# Tuning a minibinder against an Asgard UPF0033 domain

The binder covers a mostly helical surface on a UPF0033 domain-containing protein from the Asgard group. A tyrosine, a leucine and an isoleucine form a hydrophobic strip there, bordered by polar and positively charged side chains.

Target sequence: MKMTGEKAVIAKELDCMGWECYQINLSLRIEVKTIHPGEILKFVTDNPKADEKIFKWCQTNKQELFLSDFKNGKYYYYIKRLS

Starting minibinder, 65 residues in three helices and their loops: PNLEELFEEFLREFNRRMEEMEEEPPSDDEAIDRILIRTFREFAREKGGPGARELLARIYRLIFL

The predicted pose of the binder on its target:
């Protein structure tokens, strides 16, 4: 039974542990274009600057920050490709 | 060269420029953008023969569009 008609499929997962912001930024530009609109790009990082930067990146690039979480010192982001 | 080889070469050049900075690499998206755009323009100028133009356009689209 589908609860909400949710169609958010995680199409790619990236391990960005130890990455600088510029590495994450470049990887997001590239990888978001390798999945289909409506699909999710998931990634994890230990970079504490990520929260503010990822939210702004999604706004600027017109993508949706579908979900974010912080667990065991790791930041998890789920970006839904809109365009 | 094929697209993958040219793209990897561009990525190496961008990473090299970031690593060579005396100060900490920028974390601000706008600053990253400026360096990325400048790097691409200079890279495209160096590689911009007729045979590479189409591949460079594909790299630009992947990164910026």
């Amino acid at each position: 039974m589908k609860m909400t008609g949710e169609k958010a499929v995680i199409a790619k997962e990236l391990d960005c542990m130890g990455w600088e912001c510029y590495q994450i930024n470049l990887s997001l530009r590239i990888e978001v274009k390798t999945i289909h609109p409506g699909e999710i790009l998931k990634f994890v990082t230990d970079n504490p600057k990520a929260d503010e930067k990822i939210f702004k990146w999604c706004q600027t690039n017109k993508q949706e920050l579908f979900l974010s979480d912080f667990k065991n010192g790791k930041y998890y982001y789920y970006i839904k490709r809109l365009s | 060269p094929n697209l993958e080889e040219l793209f990897e070469e561009f990525l190496r050049e961008f990473n090299r420029r970031m690593e060579e900075m005396e100060e900490e690499p920028p974390s601000d998206d706008e600053a990253i953008d400026r360096i990325l755009i400048r790097t691409f323009r200079e890279f495209a100028r160096e590689k911009g023969g007729p045979g590479a133009r189409e591949l460079l356009a594909r790299i630009y689209r992947l990164i910026f569009l």

All structures and outcomes here are computed, and none is measured in a laboratory. Each step makes substitutions in the current lead, the best binder so far, and they carry forward only if predicted binding strengthens.

Step 1. p.Leu36Met replaces a helix 2 leucine that rests against target Leu26 and Arg29. Predicted binding is far weaker. No reliable pose emerges, but the site may prefer compact, branched leucine to flexible methionine.

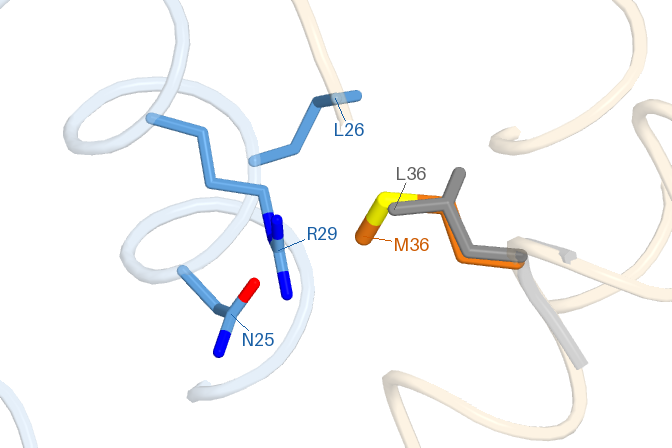
p.Leu36Met, with the old side chain gray, the new one orange, and target Asn25, Leu26 and Arg29 blue. Dashes in these pictures mark polar contacts in a single prediction; the text counts only contacts that most of the models share.

Step 2. p.Ile32Trp + p.Ile63Phe changes Ile32, which touches target Tyr22 and Asn25, and Ile63, which makes a backbone hydrogen bond to target Arg29. The pair greatly weakens predicted binding. The binder cannot be placed with confidence, perhaps because one or both rings are too bulky.

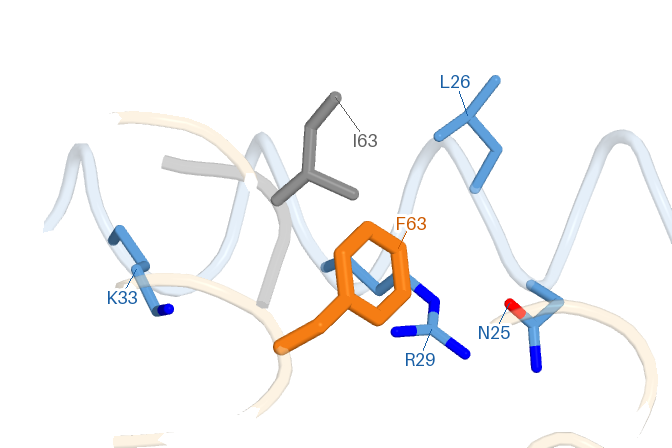
p.Ile63Phe, overlaid on the earlier pose, with target Asn25, Leu26, Arg29 and Lys33.

Step 3. p.Ile32Tyr + p.Arg61Glu alters the same Ile32 along with Arg61, a backbone hydrogen-bond partner of target Lys33. Predicted binding is much weaker, with no dependable pose. An aromatic residue at 32 is again a suspect, though the charge reversal could also be responsible.

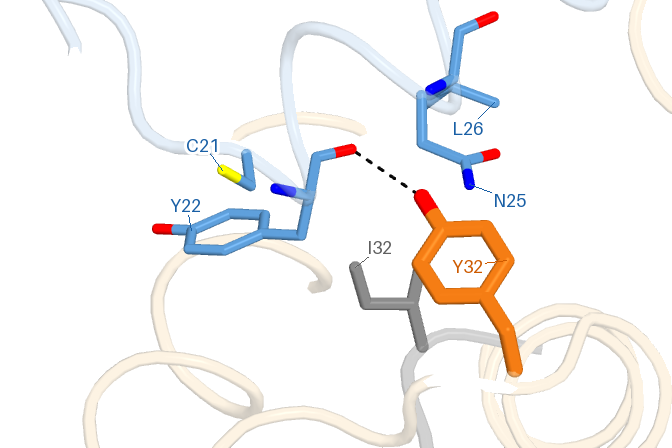
p.Ile32Tyr beside target Cys21, Tyr22, Asn25 and Leu26.

Step 4. p.Phe14Met + p.Ser27Glu exchanges a helix 1 ring lying on target Tyr22 and Leu26, and a loop serine touching target Cys21. Predicted binding weakens sharply. The new contacts are uncertain, but losing the ring may leave the hydrophobic strip poorly covered.

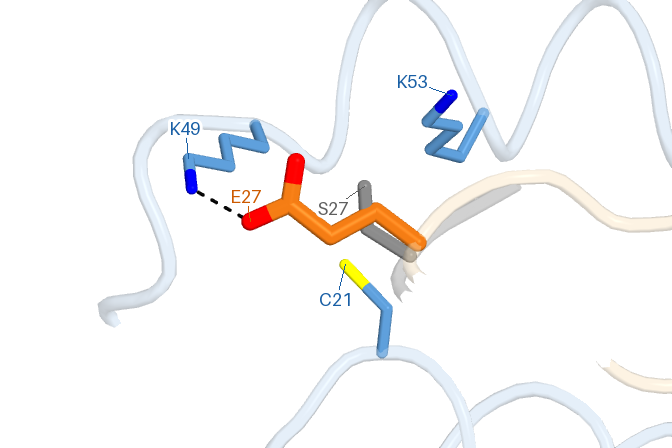
p.Ser27Glu near target Cys21, Lys49 and Lys53.

Step 5. p.Leu36Ala + p.Leu62Val shortens two leucines, the first against target Leu26 and Arg29, the second against target Ile30. The result is far weaker predicted binding and no trustworthy pose. Either shorter side chain might leave a gap.

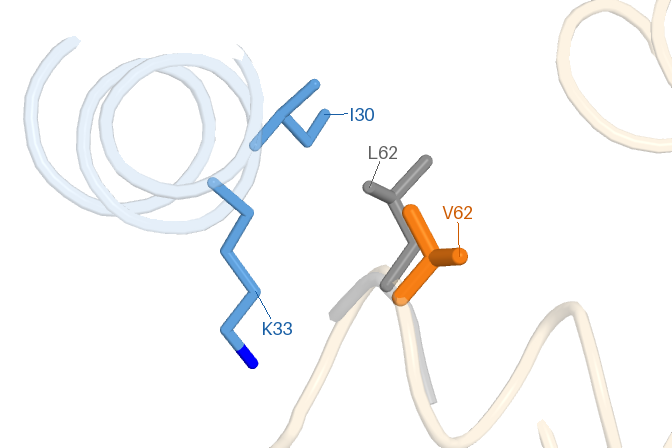
p.Leu62Val, overlaid on the earlier pose, with target Ile30 and Lys33.

Step 6. p.Phe7Leu + p.Pro25Val changes a helix 1 contact with target Ile30 and a loop contact with target Tyr22. Predicted binding is stronger, and this becomes the current lead. Both positions keep their partners, while binder Ser27 and Asp29 leave target Cys21 and Asn25 to bond with target Lys53. Binder Leu11 also reaches target Ile30, so the pair may let the binder settle differently.

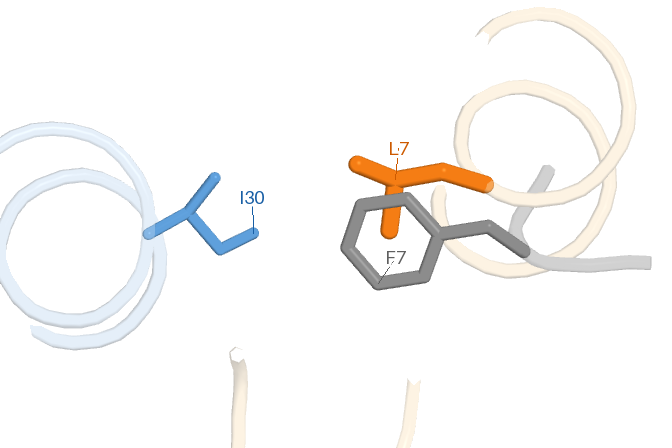
p.Phe7Leu beside target Ile30.

Step 7. p.Ser27Lys + p.Asp29Gly replaces two partners of target Lys53, held by a backbone hydrogen bond and a salt bridge respectively. Predicted binding becomes far weaker. The pose is uncertain, but adding a positive charge and removing a negative one probably suits this lysine-rich edge poorly.

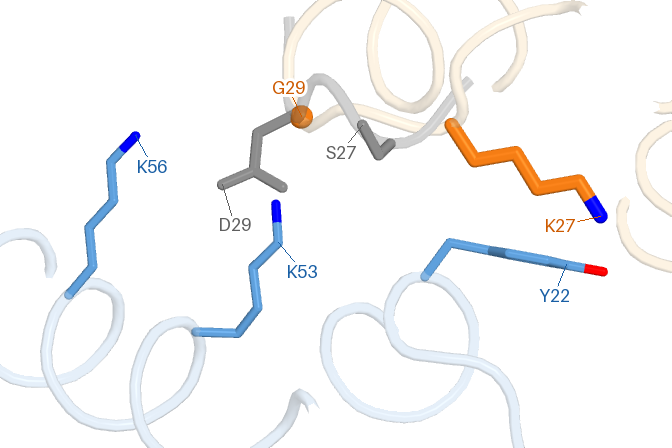
p.Ser27Lys + p.Asp29Gly, overlaid on the earlier pose, with target Tyr22, Lys53 and Lys56.

Step 8. p.Phe14Leu + p.Leu62Asp changes the ring over target Tyr22 and Leu26, and a helix 3 leucine now making a backbone hydrogen bond to target Lys33. Much weaker predicted binding follows, without a reliable pose. Lost aromatic packing or a charge near target Ile30 could explain it.

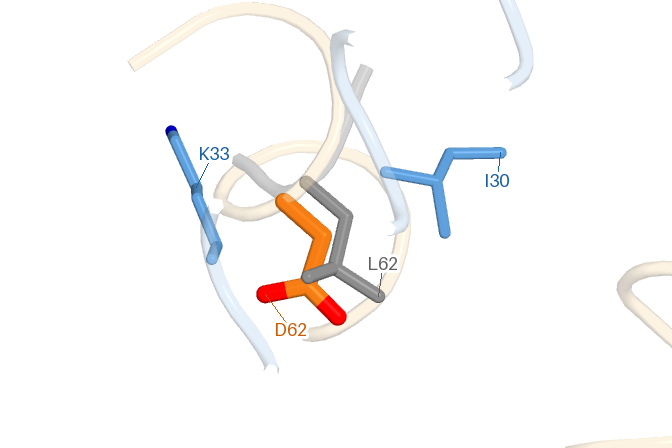
p.Leu62Asp near target Ile30 and Lys33.

Step 9. p.Asn15Tyr + p.Ser27Asp replaces Asn15, which only grazes target Tyr22 and Gln23, and Ser27, with its backbone bond to target Lys53. Predicted binding strengthens, and both substitutions enter the current lead. Tyr15 lies against target Tyr22, Gln23 and Leu26, while Asp27 keeps the backbone bond and adds a salt bridge to the same lysine. Either broader packing or charge pairing could contribute.

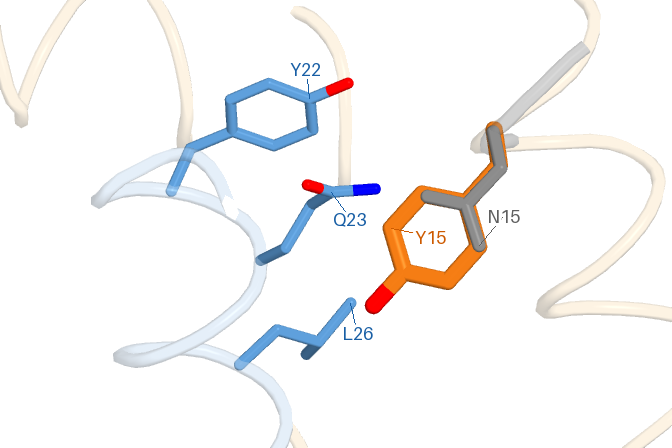
p.Asn15Tyr with target Tyr22, Gln23 and Leu26.

Step 10. p.Asp29Asn + p.Arg61Lys alters Asp29, now salt-bridged to target Lys53 and Lys56, and Arg61, with its backbone bond to target Lys33. Predicted binding is far weaker. Asn29 hydrogen-bonds to target Asn25 and the backbone of target Lys53, while binder positions 61 and 62 lose their bonds to target Lys33. Losses at either end of the interface may be the cause.

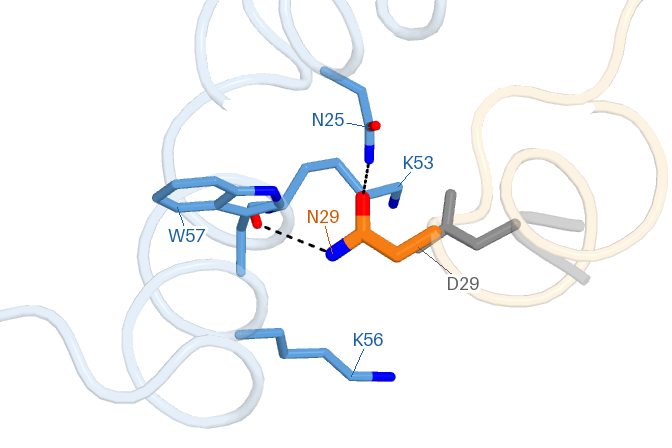
p.Asp29Asn among target Asn25, Lys53, Lys56 and Trp57.

Step 11. p.Leu11Gly + p.Phe64Met changes a leucine on target Leu26 and Ile30, and a ring that just brushes target Arg29. Predicted binding weakens. Both new residues make only marginal contact, and binder Tyr15 and Leu36 come off target Leu26. Glycine may leave a cavity or loosen helix 1.

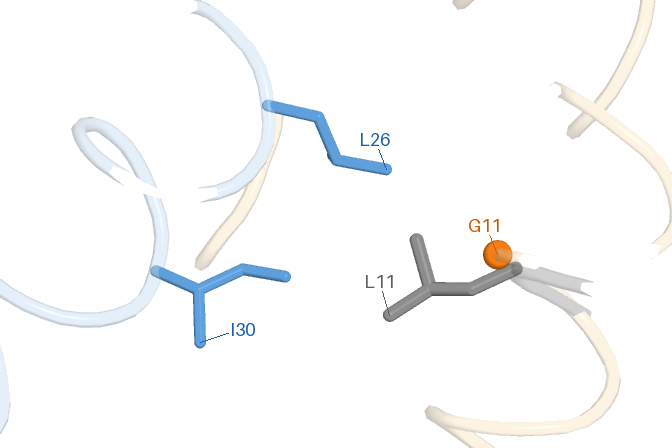
p.Leu11Gly near target Leu26 and Ile30.

Step 12. p.Phe64Tyr + p.Leu65Met replaces the binder's terminal pair, which hardly reach target Arg29 and Lys33 respectively. Predicted binding is much weaker. Tyr64 has no lasting contact, Met65 makes a backbone bond to target Lys33, and binder Asp29 loses its bridge to target Lys53. These shifts do not readily explain so large an effect.

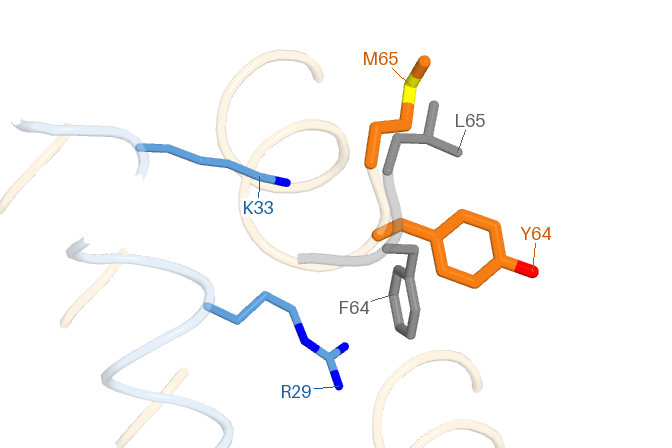
p.Phe64Tyr + p.Leu65Met with target Arg29 and Lys33.

Step 13. p.Tyr15His + p.Leu62Glu exchanges the ring on target Tyr22, Gln23 and Leu26, and the leucine against target Ile30 and Lys33. Predicted binding weakens greatly, leaving the pose unresolved. As in step 8, an acid at 62 may suit that nonpolar contact poorly, though neither step isolates it.

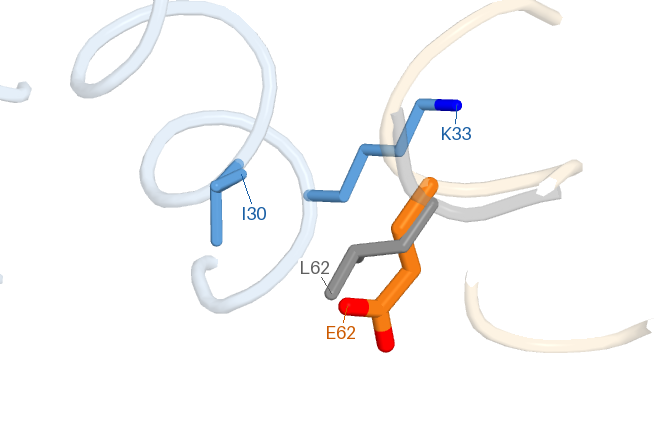
p.Leu62Glu beside target Ile30 and Lys33.

Step 14. p.Tyr15Glu + p.Lys47Met changes the same tyrosine and a loop lysine with no stable target contact. Predicted binding is about the same, so the current lead stays. Met47 remains off the interface, while Glu15 touches target Tyr22 and hydrogen-bonds to it and to target Gln23, perhaps making up for the ring.

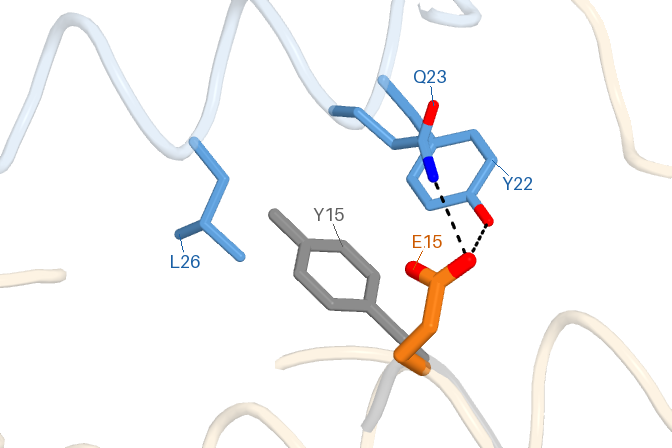
p.Tyr15Glu with target Tyr22, Gln23 and Leu26.

Step 15. p.Leu11Thr puts a smaller, more polar residue in place of the leucine on target Leu26 and Ile30. Stronger predicted binding makes this the current lead. Thr11 retains only target Leu26, and binder Asp27 gains packing on target Cys21 and Lys53 and a bridge to target Lys49. Some contacts go, including binder Asp29's bridge to target Lys53. Step 11 brings the same Asp27 gains, so threonine may allow a similar shift while keeping packing that glycine cannot.

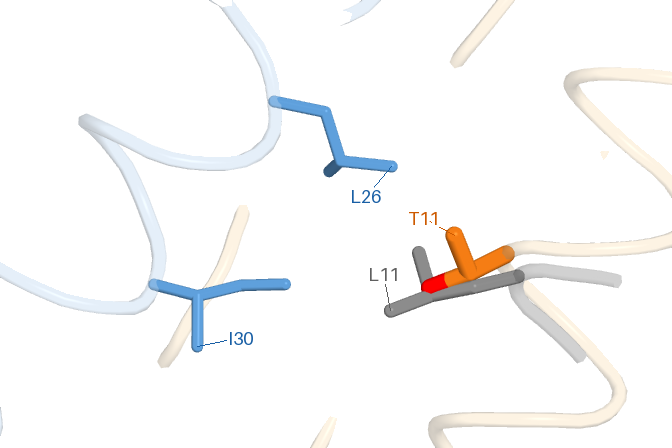
p.Leu11Thr near target Leu26 and Ile30.

Step 16. p.Val25Ile + p.Ile63Asp alters Val25, on target Tyr22, and Ile63, which touches target Leu26 and makes a backbone bond to target Arg29. Predicted binding is far weaker, and the binder takes a different pose. Ile25 still meets target Tyr22, but Asp63 has no steady partner, plausibly because burying a charge beside leucine is costly.

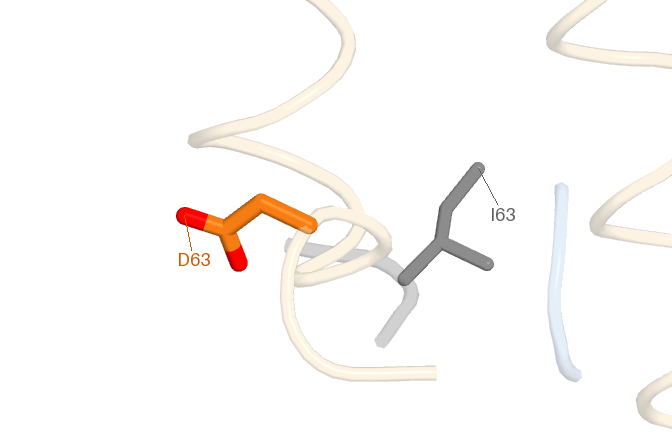
p.Ile63Asp, with the old binder overlaid on the new pose and no target residue near enough to draw.

Step 17. p.Tyr15Ile replaces the ring now resting on target Tyr22 and Gln23. The outcome is weaker predicted binding. Ile15 scarcely reaches either residue, suggesting that reach matters more here than hydrophobicity alone.

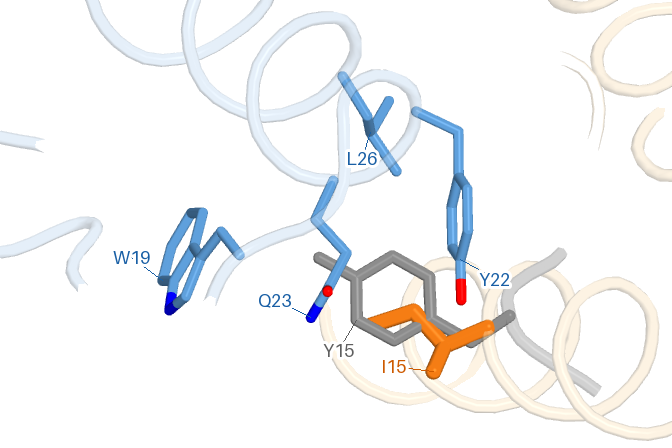
p.Tyr15Ile with target Trp19, Tyr22, Gln23 and Leu26.

Step 18. p.Asp27Ser restores serine where aspartate touches target Cys21 and bridges target Lys49 and Lys53. Predicted binding is essentially unchanged, and the current lead keeps Asp27. Ser27 contacts only target Cys21, so those salt bridges may add little, hinting that Tyr15 matters more in step 9.

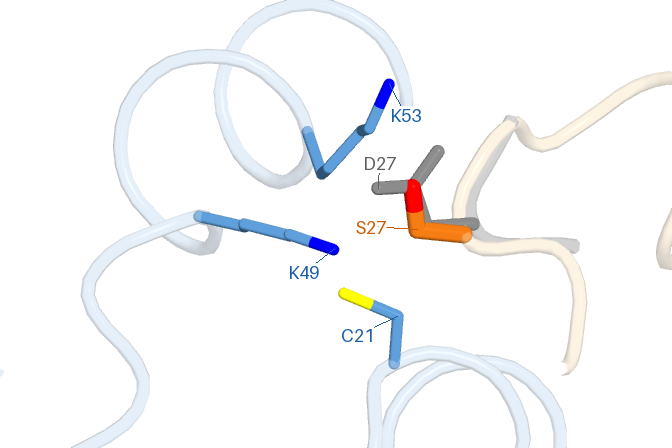
p.Asp27Ser near target Cys21, Lys49 and Lys53.

Step 19. p.Ile37Arg + p.Leu62Ile changes a helix 2 residue without steady target contact and a leucine now touching only target Lys33. Predicted binding is stronger, and both are kept. Arg37 also lacks a target partner, while Ile62 lies against target Ile30 and Lys33 and regains the backbone bond to the latter. Better fit at 62 is plausible, but Arg37 could help indirectly.

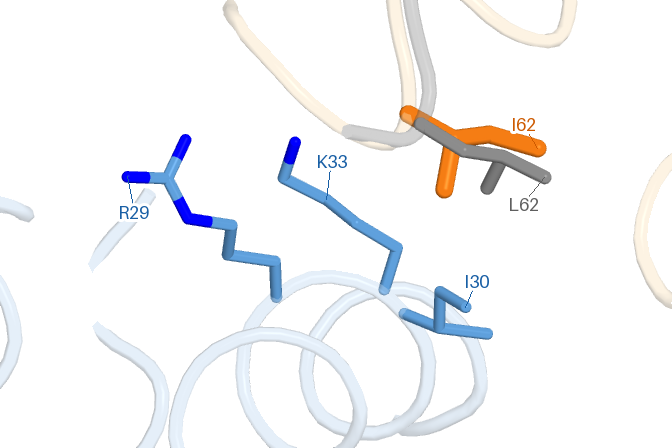
p.Leu62Ile with target Arg29, Ile30 and Lys33.

The best design overall comes from step 19 and carries p.Phe7Leu + p.Leu11Thr + p.Asn15Tyr + p.Pro25Val + p.Ser27Asp + p.Ile37Arg + p.Leu62Ile. Its interface is modelled with confidence, and its predicted binding is far stronger than at the start.

Final sequence: PNLEELLEEFTREFYRRMEEMEEEVPDDDEAIDRILRRTFREFAREKGGPGARELLARIYRIIFL

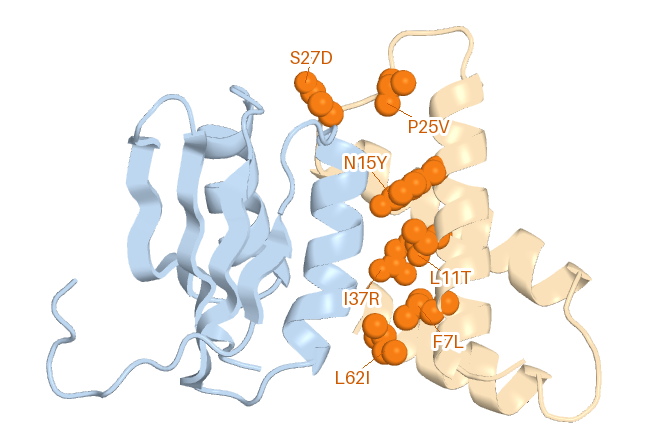
The final complex, with the target pale blue, the binder pale orange and the substituted side chains as orange spheres.

Against this target, the predictions favor closely fitted cover of the hydrophobic strip. Binder Phe14, Tyr15, Met18, Val25 and Ile32 surround target Tyr22; binder Thr11, Phe14, Leu36 and Ile63 cover target Leu26; and binder Leu7 and Ile62 meet target Ile30. Single substitutions support leucine at 36, the modest bulk of threonine at 11, and tyrosine over isoleucine at 15, where hydrogen-bonding glutamate also appears tolerated.

Around the strip, the favored design pairs binder Asp33 with target Arg29 and makes backbone bonds from binder positions 61 to 63 to target Arg29 and Lys33. It keeps aspartate at 29, while 27 accepts aspartate or serine. Paired substitutions, whose effects are harder to assign, argue against aromatics at 32 or 63, acids at 62 or 63, glycine at 11, and replacing binder Phe14, Asp29 or Arg61.